Client: The target is a lipoprotein from Gammaproteobacteria, and the site spans several strands and neighbouring loops.

Target sequence: MKKLLAVCVIGLASFLSGCGDDGIYGSYVNKQYGVKLDVQKDVIKFRDSVFTVKEWDESKKPVYIARTQNKDLGSWTFKIEKVKQGVVYQGAVFEKD

Starting antibody Fv: VH: QVQLVQSGAEVKKPGSSVKVSCKASGYTITNYGMSWVRQAPGQGLEWIGGILPLFGTTNYNAKFQGRVTITVDKSTTTAYMELSSLRSEDTAVYFCARNLIPDEDAPMDVWGQGTTVTVSS VL: DIQMTQSPSSLSASVGDRVTITCKASQSISDELAWYQQKPGKAPKFLIYAASNRASGVPDRFSGSGSGTDFTLTISSLQPEDFATYFCQQYYDFPLTFGQGTKLEIK

Co-folded model of the target and the binder:
Amino acid sequence: MKKLLAVCVIGLASFLSGCGDDGIYGSYVNKQYGVKLDVQKDVIKFRDSVFTVKEWDESKKPVYIARTQNKDLGSWTFKIEKVKQGVVYQGAVFEKD
Amino acid sequence: QVQLVQSGAEVKKPGSSVKVSCKASGYTITNYGMSWVRQAPGQGLEWIGGILPLFGTTNYNAKFQGRVTITVDKSTTTAYMELSSLRSEDTAVYFCARNLIPDEDAPMDVWGQGTTVTVSS
Amino acid sequence: DIQMTQSPSSLSASVGDRVTITCKASQSISDELAWYQQKPGKAPKFLIYAASNRASGVPDRFSGSGSGTDFTLTISSLQPEDFATYFCQQYYDFPLTFGQGTKLEIK
């Protein structure tokens, strides 16, 4: 986190070449209901389920789209919006943990 | 036994509103989404919208935006769909259906029996 | 909106026939497609999800295939109880949309 912010602040040329968003990887919680969302490059964990990420579509920032696979459900698409407080998923705010 | 039981048939005049209930039993409602789907006589299925009971967040088909309100009472495990400014074209069978996971963007694995709403002068 | 187009709109078949119904999406939906069976006066019955996974209790004569834009429901040996209307449905993006239906009638 701190390294990424320092790189973006220092590297103006990096900003022009795509350094402007620190991504959405992290652990998040909806504080109202205690619901956890863990977003990593290769896996998303939501509530009690684990989803293997097959592909990220980052072309519609601040929305990140993950095509995933779950052993019971097959393919599943996550649409996660990066916001100041953390992320929005399913219309609920999940703050960085 | 997972079950969705809907309120009875309604006959309405144009310009009025209807509110259909859907009582859920046999499962934890916050673990699933809930959708509303309608079917006009002799026609196909049309998604109206849905709700995630855990968060109370909704998504509506733009066709119904401004005329539909979907809610859930978690204490009674009952979902509601209210459609206002009724027209004859709103004559249909209205179904509630549980979405397979806690997401409205999901298939519907359990369906209510349907509620017939007839809108006529 | 993602449009779902089924083919054919209706067909007649005999008990024991192999029946194929297709569904085409207006854009790629990966495999996020479900199939439903509906008999007159009844709610739809969940048949298939993720294009190819049978729901619990669905006979193995029902199979689904496809990904991207083109999907198929196959009934390998038609039974009397299979005469119904079949709907595909995408759940890739809002609004959720259904195909117009395929009515399967006895010949």

Consultant: All structures and binding outcomes here are computational predictions of each variant's interface, not measurements. H: and L: mark the antibody's heavy and light chains, target residues have no prefix, and numbering is sequential along each chain. Each mutant is made from the parent, the best design so far.

Client: What do H:L54I and H:A106L do together?

Consultant: The modelled interface deteriorates sharply. In the parent, H:Leu54 rests against Tyr33 and H:Ala106 against Trp76. The mutant cannot be placed reliably, so crowding at Trp76 is only a guess.

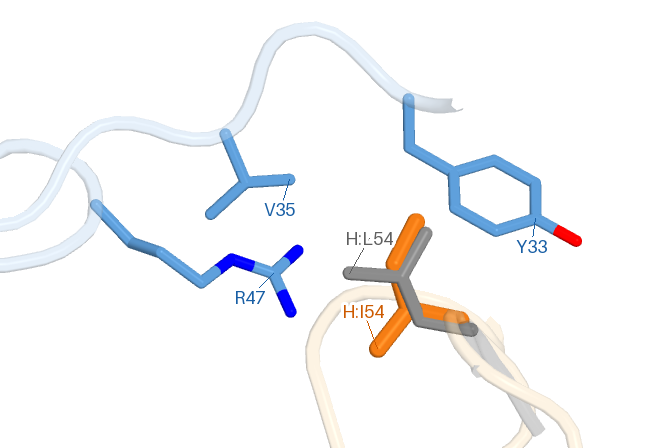
H:L54I near Tyr33, Val35 and Arg47, with the old side chain gray, the new one orange and target residues blue. The close-ups each come from a single predicted structure, whose polar contacts are dashed; the text counts only contacts that most of the models share.

Client: And H:N31D?

Consultant: Predicted binding is essentially unchanged, and the parent stays. In CDR-H1, a hydrogen bond to Arg47 becomes a salt bridge, with no evident benefit alone.

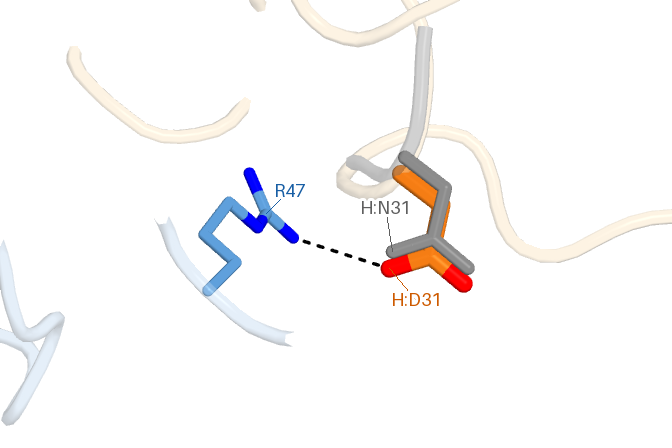
H:N31D beside Arg47.

Client: What about H:N31D with H:D103S and L:S30D?

Consultant: This mutant outperforms the parent in silico and replaces it. H:Asp31 pairs with Arg47, while L:Asp30 trades a hydrogen bond to Arg67 for salt bridges with Lys54 and Arg67. H:Ser103 still lies against Trp76, although H:Asp105 loses its bridge to Lys79. Matching the basic residues and removing a charge beside the indole may both help.

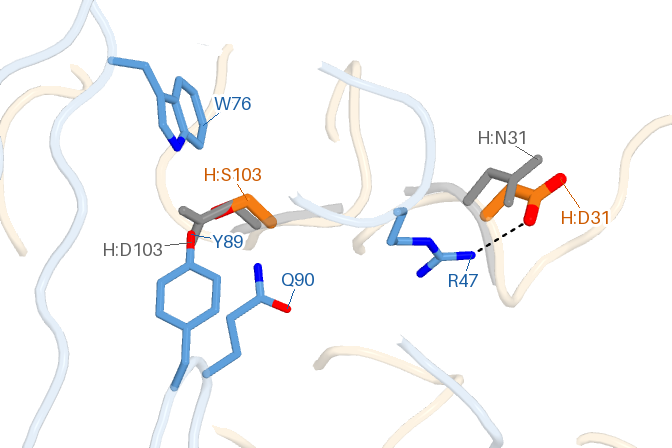
H:D103S and H:N31D with Arg47, Trp76, Tyr89 and Gln90.

Client: How does H:E104W fare?

Consultant: It is predicted to boost binding and is carried forward. This CDR-H3 glutamate has no stable partner, whereas tryptophan lies against Gln90, probably covering more surface with its broad ring. L:Tyr92 also gains packing and a hydrogen bond with Arg67.

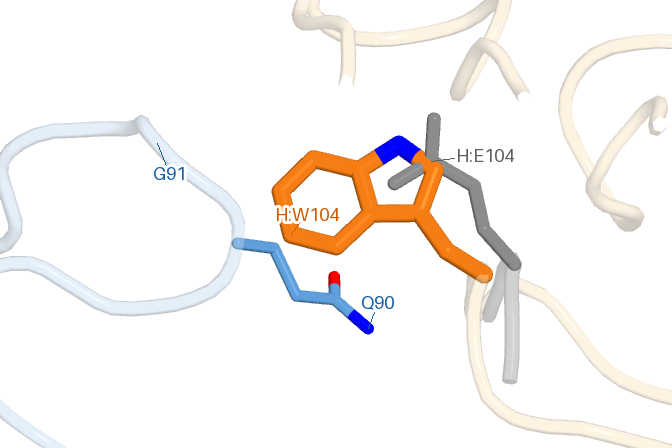
H:E104W beside Gln90 and Gly91.

Client: And H:I101V?

Consultant: The modelled interface holds level, so isoleucine stays. Valine also reaches Leu73 and Trp76, suggesting that this hydrophobic patch tolerates a slightly shorter side chain.

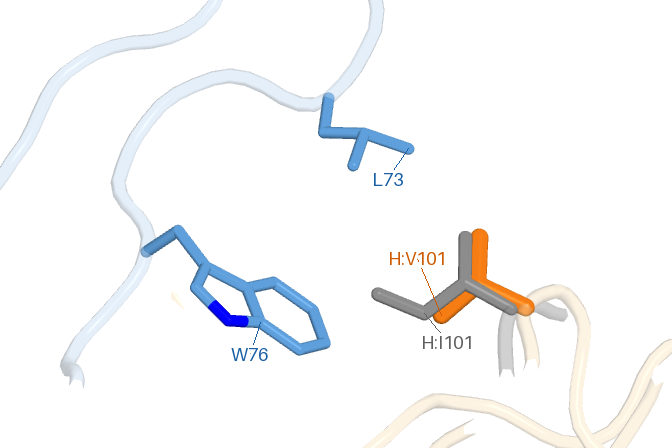
H:I101V beside Leu73 and Trp76.

Client: What happens with H:L52S and L:E32K?

Consultant: They are predicted to diminish binding greatly, leaving no trustworthy arrangement of the complex. The parent's H:Leu52 contacts Gln90, and L:Glu32 lies along Ser75 and Trp76, hydrogen bonding to Thr77's side chain and backbone. Lysine cannot accept those bonds and serine offers less packing surface, so either could be responsible.

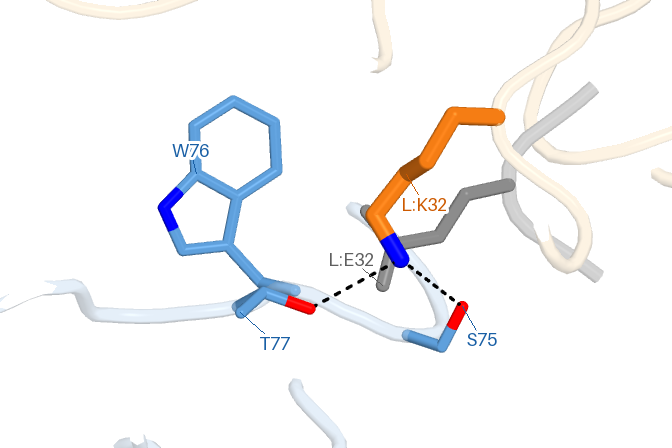
L:E32K near Ser75, Trp76 and Thr77.

Client: How about H:I101G with H:D105P?

Consultant: That pair underperforms badly in silico. Glycine gives up isoleucine's packing against Leu73 and Trp76, and new contacts from H:Leu100 and H:Ser103 apparently cannot compensate. H:Pro105 only grazes the target, like the aspartate, but both mutations could alter the loop's shape.

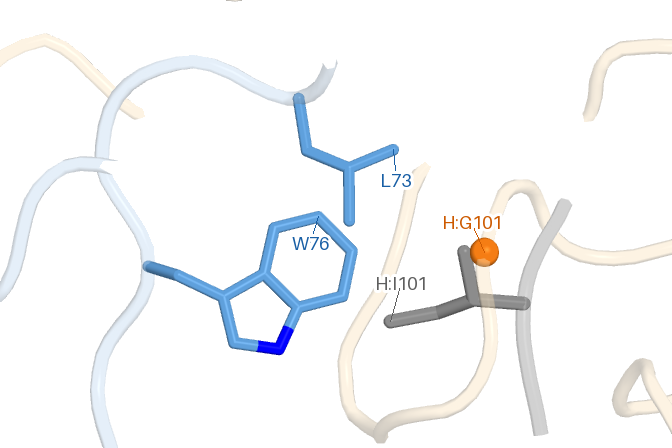
H:I101G beside Leu73 and Trp76.

Client: And H:P102Y, H:W104R and L:Y91N?

Consultant: The modelled interface deteriorates severely. H:Tyr102 adds Phe46 to the Arg47 contact but loses proline's backbone bond to Gln90. H:Arg104 hydrogen bonds to Gln90 in place of tryptophan's packing, and L:Asn91 scarcely reaches Trp76, where tyrosine sits snugly. Losing those aromatic contacts may be the main cost.

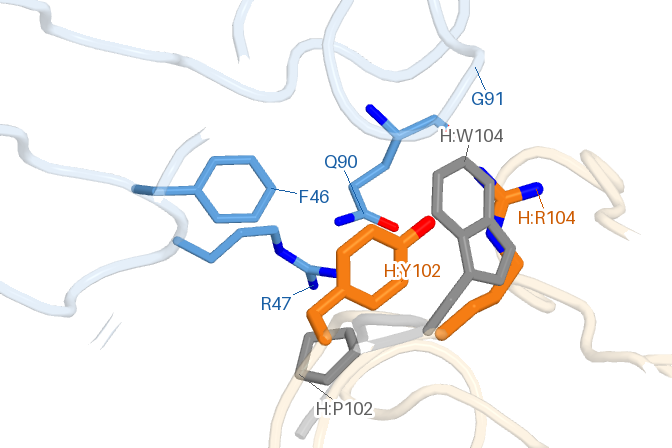
H:P102Y and H:W104R with Phe46, Arg47, Gln90 and Gly91.

Client: What do H:T30Q and L:Y92W give?

Consultant: They are predicted to diminish binding. H:Gln30 gains a backbone bond to Arg47, and L:Trp92 swaps a hydrogen bond to Arg67 for a backbone bond to Lys79. However, L:Glu32 loses Trp76 and the Thr77 backbone, and L:Tyr49 loses Leu73. The larger ring perhaps shifts the light chain.

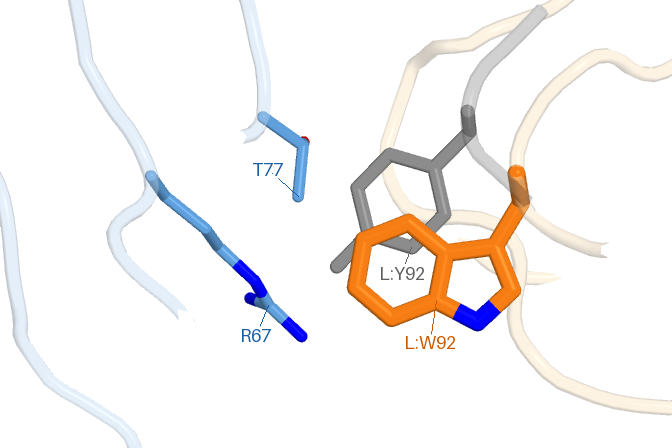
L:Y92W near Arg67 and Thr77.

Client: What about L:D31T, L:E32K and L:D93N?

Consultant: In silico, this mutant underperforms by a wide margin. L:Asp31's hydrogen bonds to Ser75, L:Glu32's to Thr77 and L:Asp93's salt bridge to Lys79 all disappear. This strand seems to favor acidic partners, though the individual costs cannot be separated.

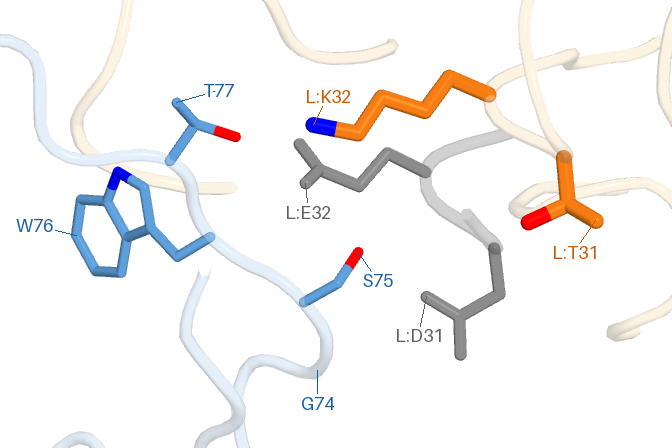
L:E32K and L:D31T with Gly74, Ser75, Trp76 and Thr77.

Client: And H:I101L, H:S103F and L:Y92S?

Consultant: Together they are expected to diminish binding steeply. H:Phe103 reaches Phe46, Trp76, Tyr89 and Gln90, far more than serine does. Yet H:Leu101 loses Trp76, L:Ser92 loses Arg67, and H:Phe55 and H:Pro102 let go of Gln90. Those losses plausibly outweigh the added packing.

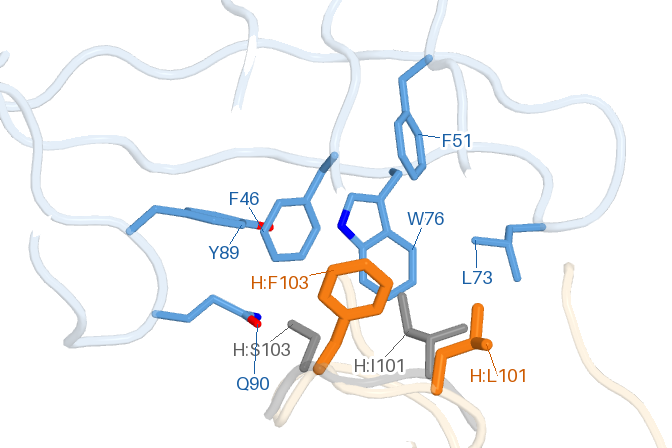
H:S103F and H:I101L among Phe46, Leu73, Trp76, Tyr89 and Gln90.

Client: How do H:P102F and L:D31S fare?

Consultant: The modelled interface improves, making this the parent. H:Phe102 gives up the backbone bond to Gln90 but lies against Phe46 as well as Arg47, and H:Trp104 extends to Gly91. L:Ser31 drops the bonds to Ser75, which L:Asp30 now engages. Aromatic packing may explain the gain; if so, the similar tyrosine earlier is undone by its hydroxyl or its companion mutations.

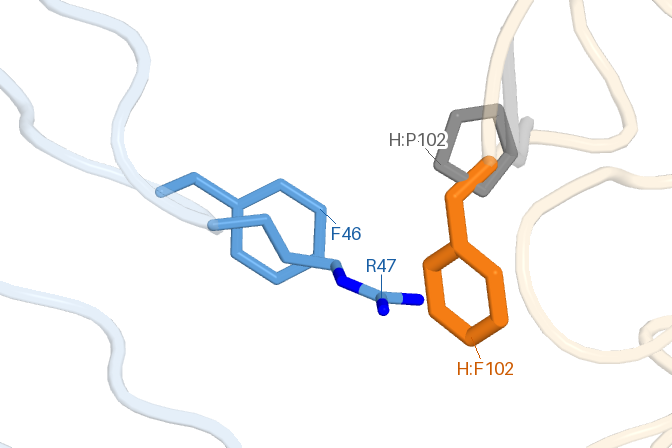
H:P102F beside Phe46 and Arg47.

Client: What of H:F102D, H:A106M and L:E32Y?

Consultant: The mutant underperforms drastically in silico, with no dependable placement from which to read contacts. It removes the ring against Phe46, enlarges the alanine against Trp76 and replaces the carboxylate at Thr77. Any of these could matter.

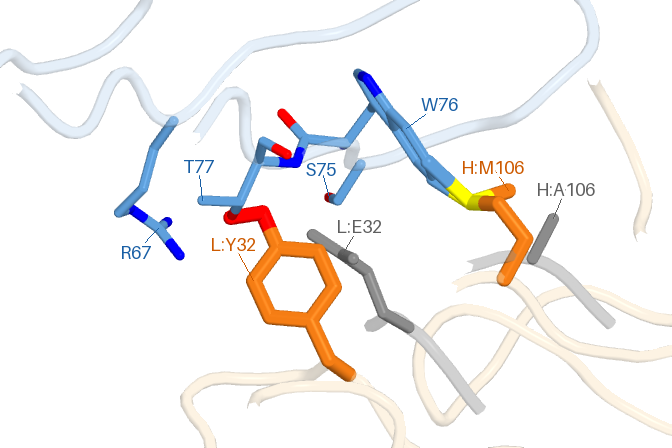
L:E32Y and H:A106M with Arg67, Ser75, Trp76 and Thr77.

Client: And H:S103I with L:E32A?

Consultant: Here the modelled interface deteriorates. Isoleucine trades serine's hydrogen bond to Gln90 for wider packing, including Phe46 and Tyr89. L:Ala32 abandons Ser75, Trp76 and Thr77, and L:Asp30 loses Lys54 and Ser75. The missing glutamate is a likely cause, though it is never changed alone.

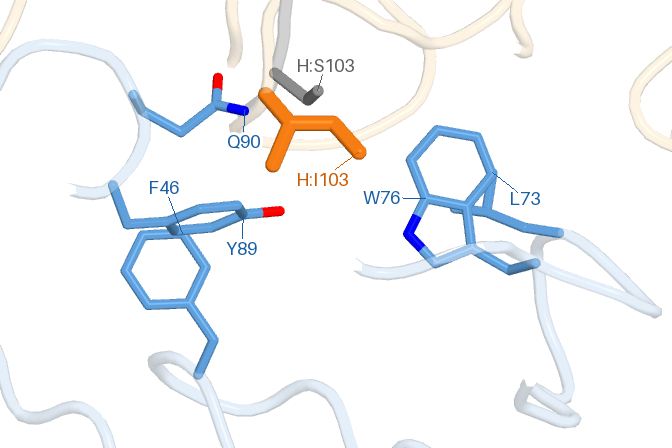
H:S103I among Phe46, Leu73, Trp76, Tyr89 and Gln90.

Client: What about H:I29F, H:S103A and L:F94L?

Consultant: These are predicted to boost binding, and all are kept. H:Ala103 stays against Trp76 without serine's bond to Gln90, while the other positions have no lasting target contact before or after. The contacts do not explain the gain.

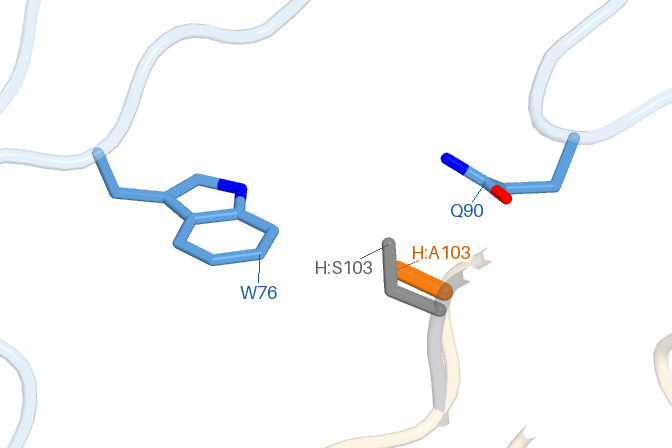
H:S103A beside Trp76 and Gln90.

Client: Which design is best overall?

Consultant: That last mutant, which far outperforms the start in silico. It carries H:I29F, H:N31D, H:P102F, H:D103A, H:E104W, L:S30D, L:D31S and L:F94L.

Its sequence: VH: QVQLVQSGAEVKKPGSSVKVSCKASGYTFTDYGMSWVRQAPGQGLEWIGGILPLFGTTNYNAKFQGRVTITVDKSTTTAYMELSSLRSEDTAVYFCARNLIFAWDAPMDVWGQGTTVTVSS VL: DIQMTQSPSSLSASVGDRVTITCKASQSIDSELAWYQQKPGKAPKFLIYAASNRASGVPDRFSGSGSGTDFTLTISSLQPEDFATYFCQQYYDLPLTFGQGTKLEIK

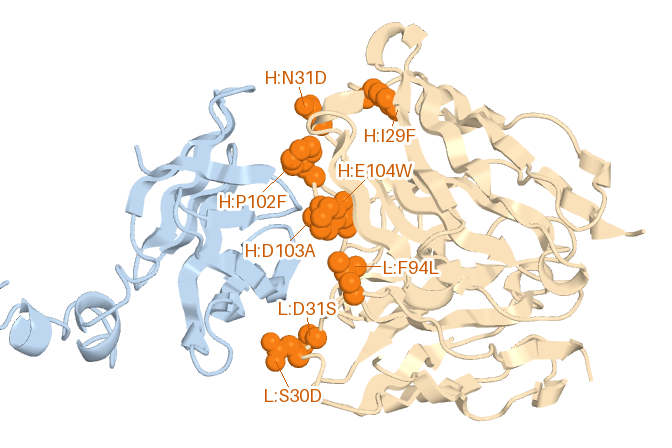
The final complex, with the target pale blue, the binder pale orange and side chains that differ from the start as orange spheres.

Client: So what does this target want from a binder?

Consultant: The predictions favor a largely hydrophobic CDR-H3: aromatic H:Phe102 against Phe46 and Arg47, H:Trp104 over Gln90 and Gly91, and branched H:Ile101 on Leu73 and Trp76. Small H:Ala103 and H:Ala106 join L:Tyr91 around Trp76. In CDR-H2, H:Leu54 and H:Phe55 cover the patch around Tyr33.

They also favor acids around that core: H:Asp31 for Arg47, L:Asp30 for Arg67, L:Asp93 for Lys79 and L:Glu32 for Thr77. They argue against replacing L:Glu32 or L:Tyr92, reducing H:Ile101 to glycine, or putting bulky residues in place of H:Ala103 or H:Ala106, though each warning rests on combined mutations.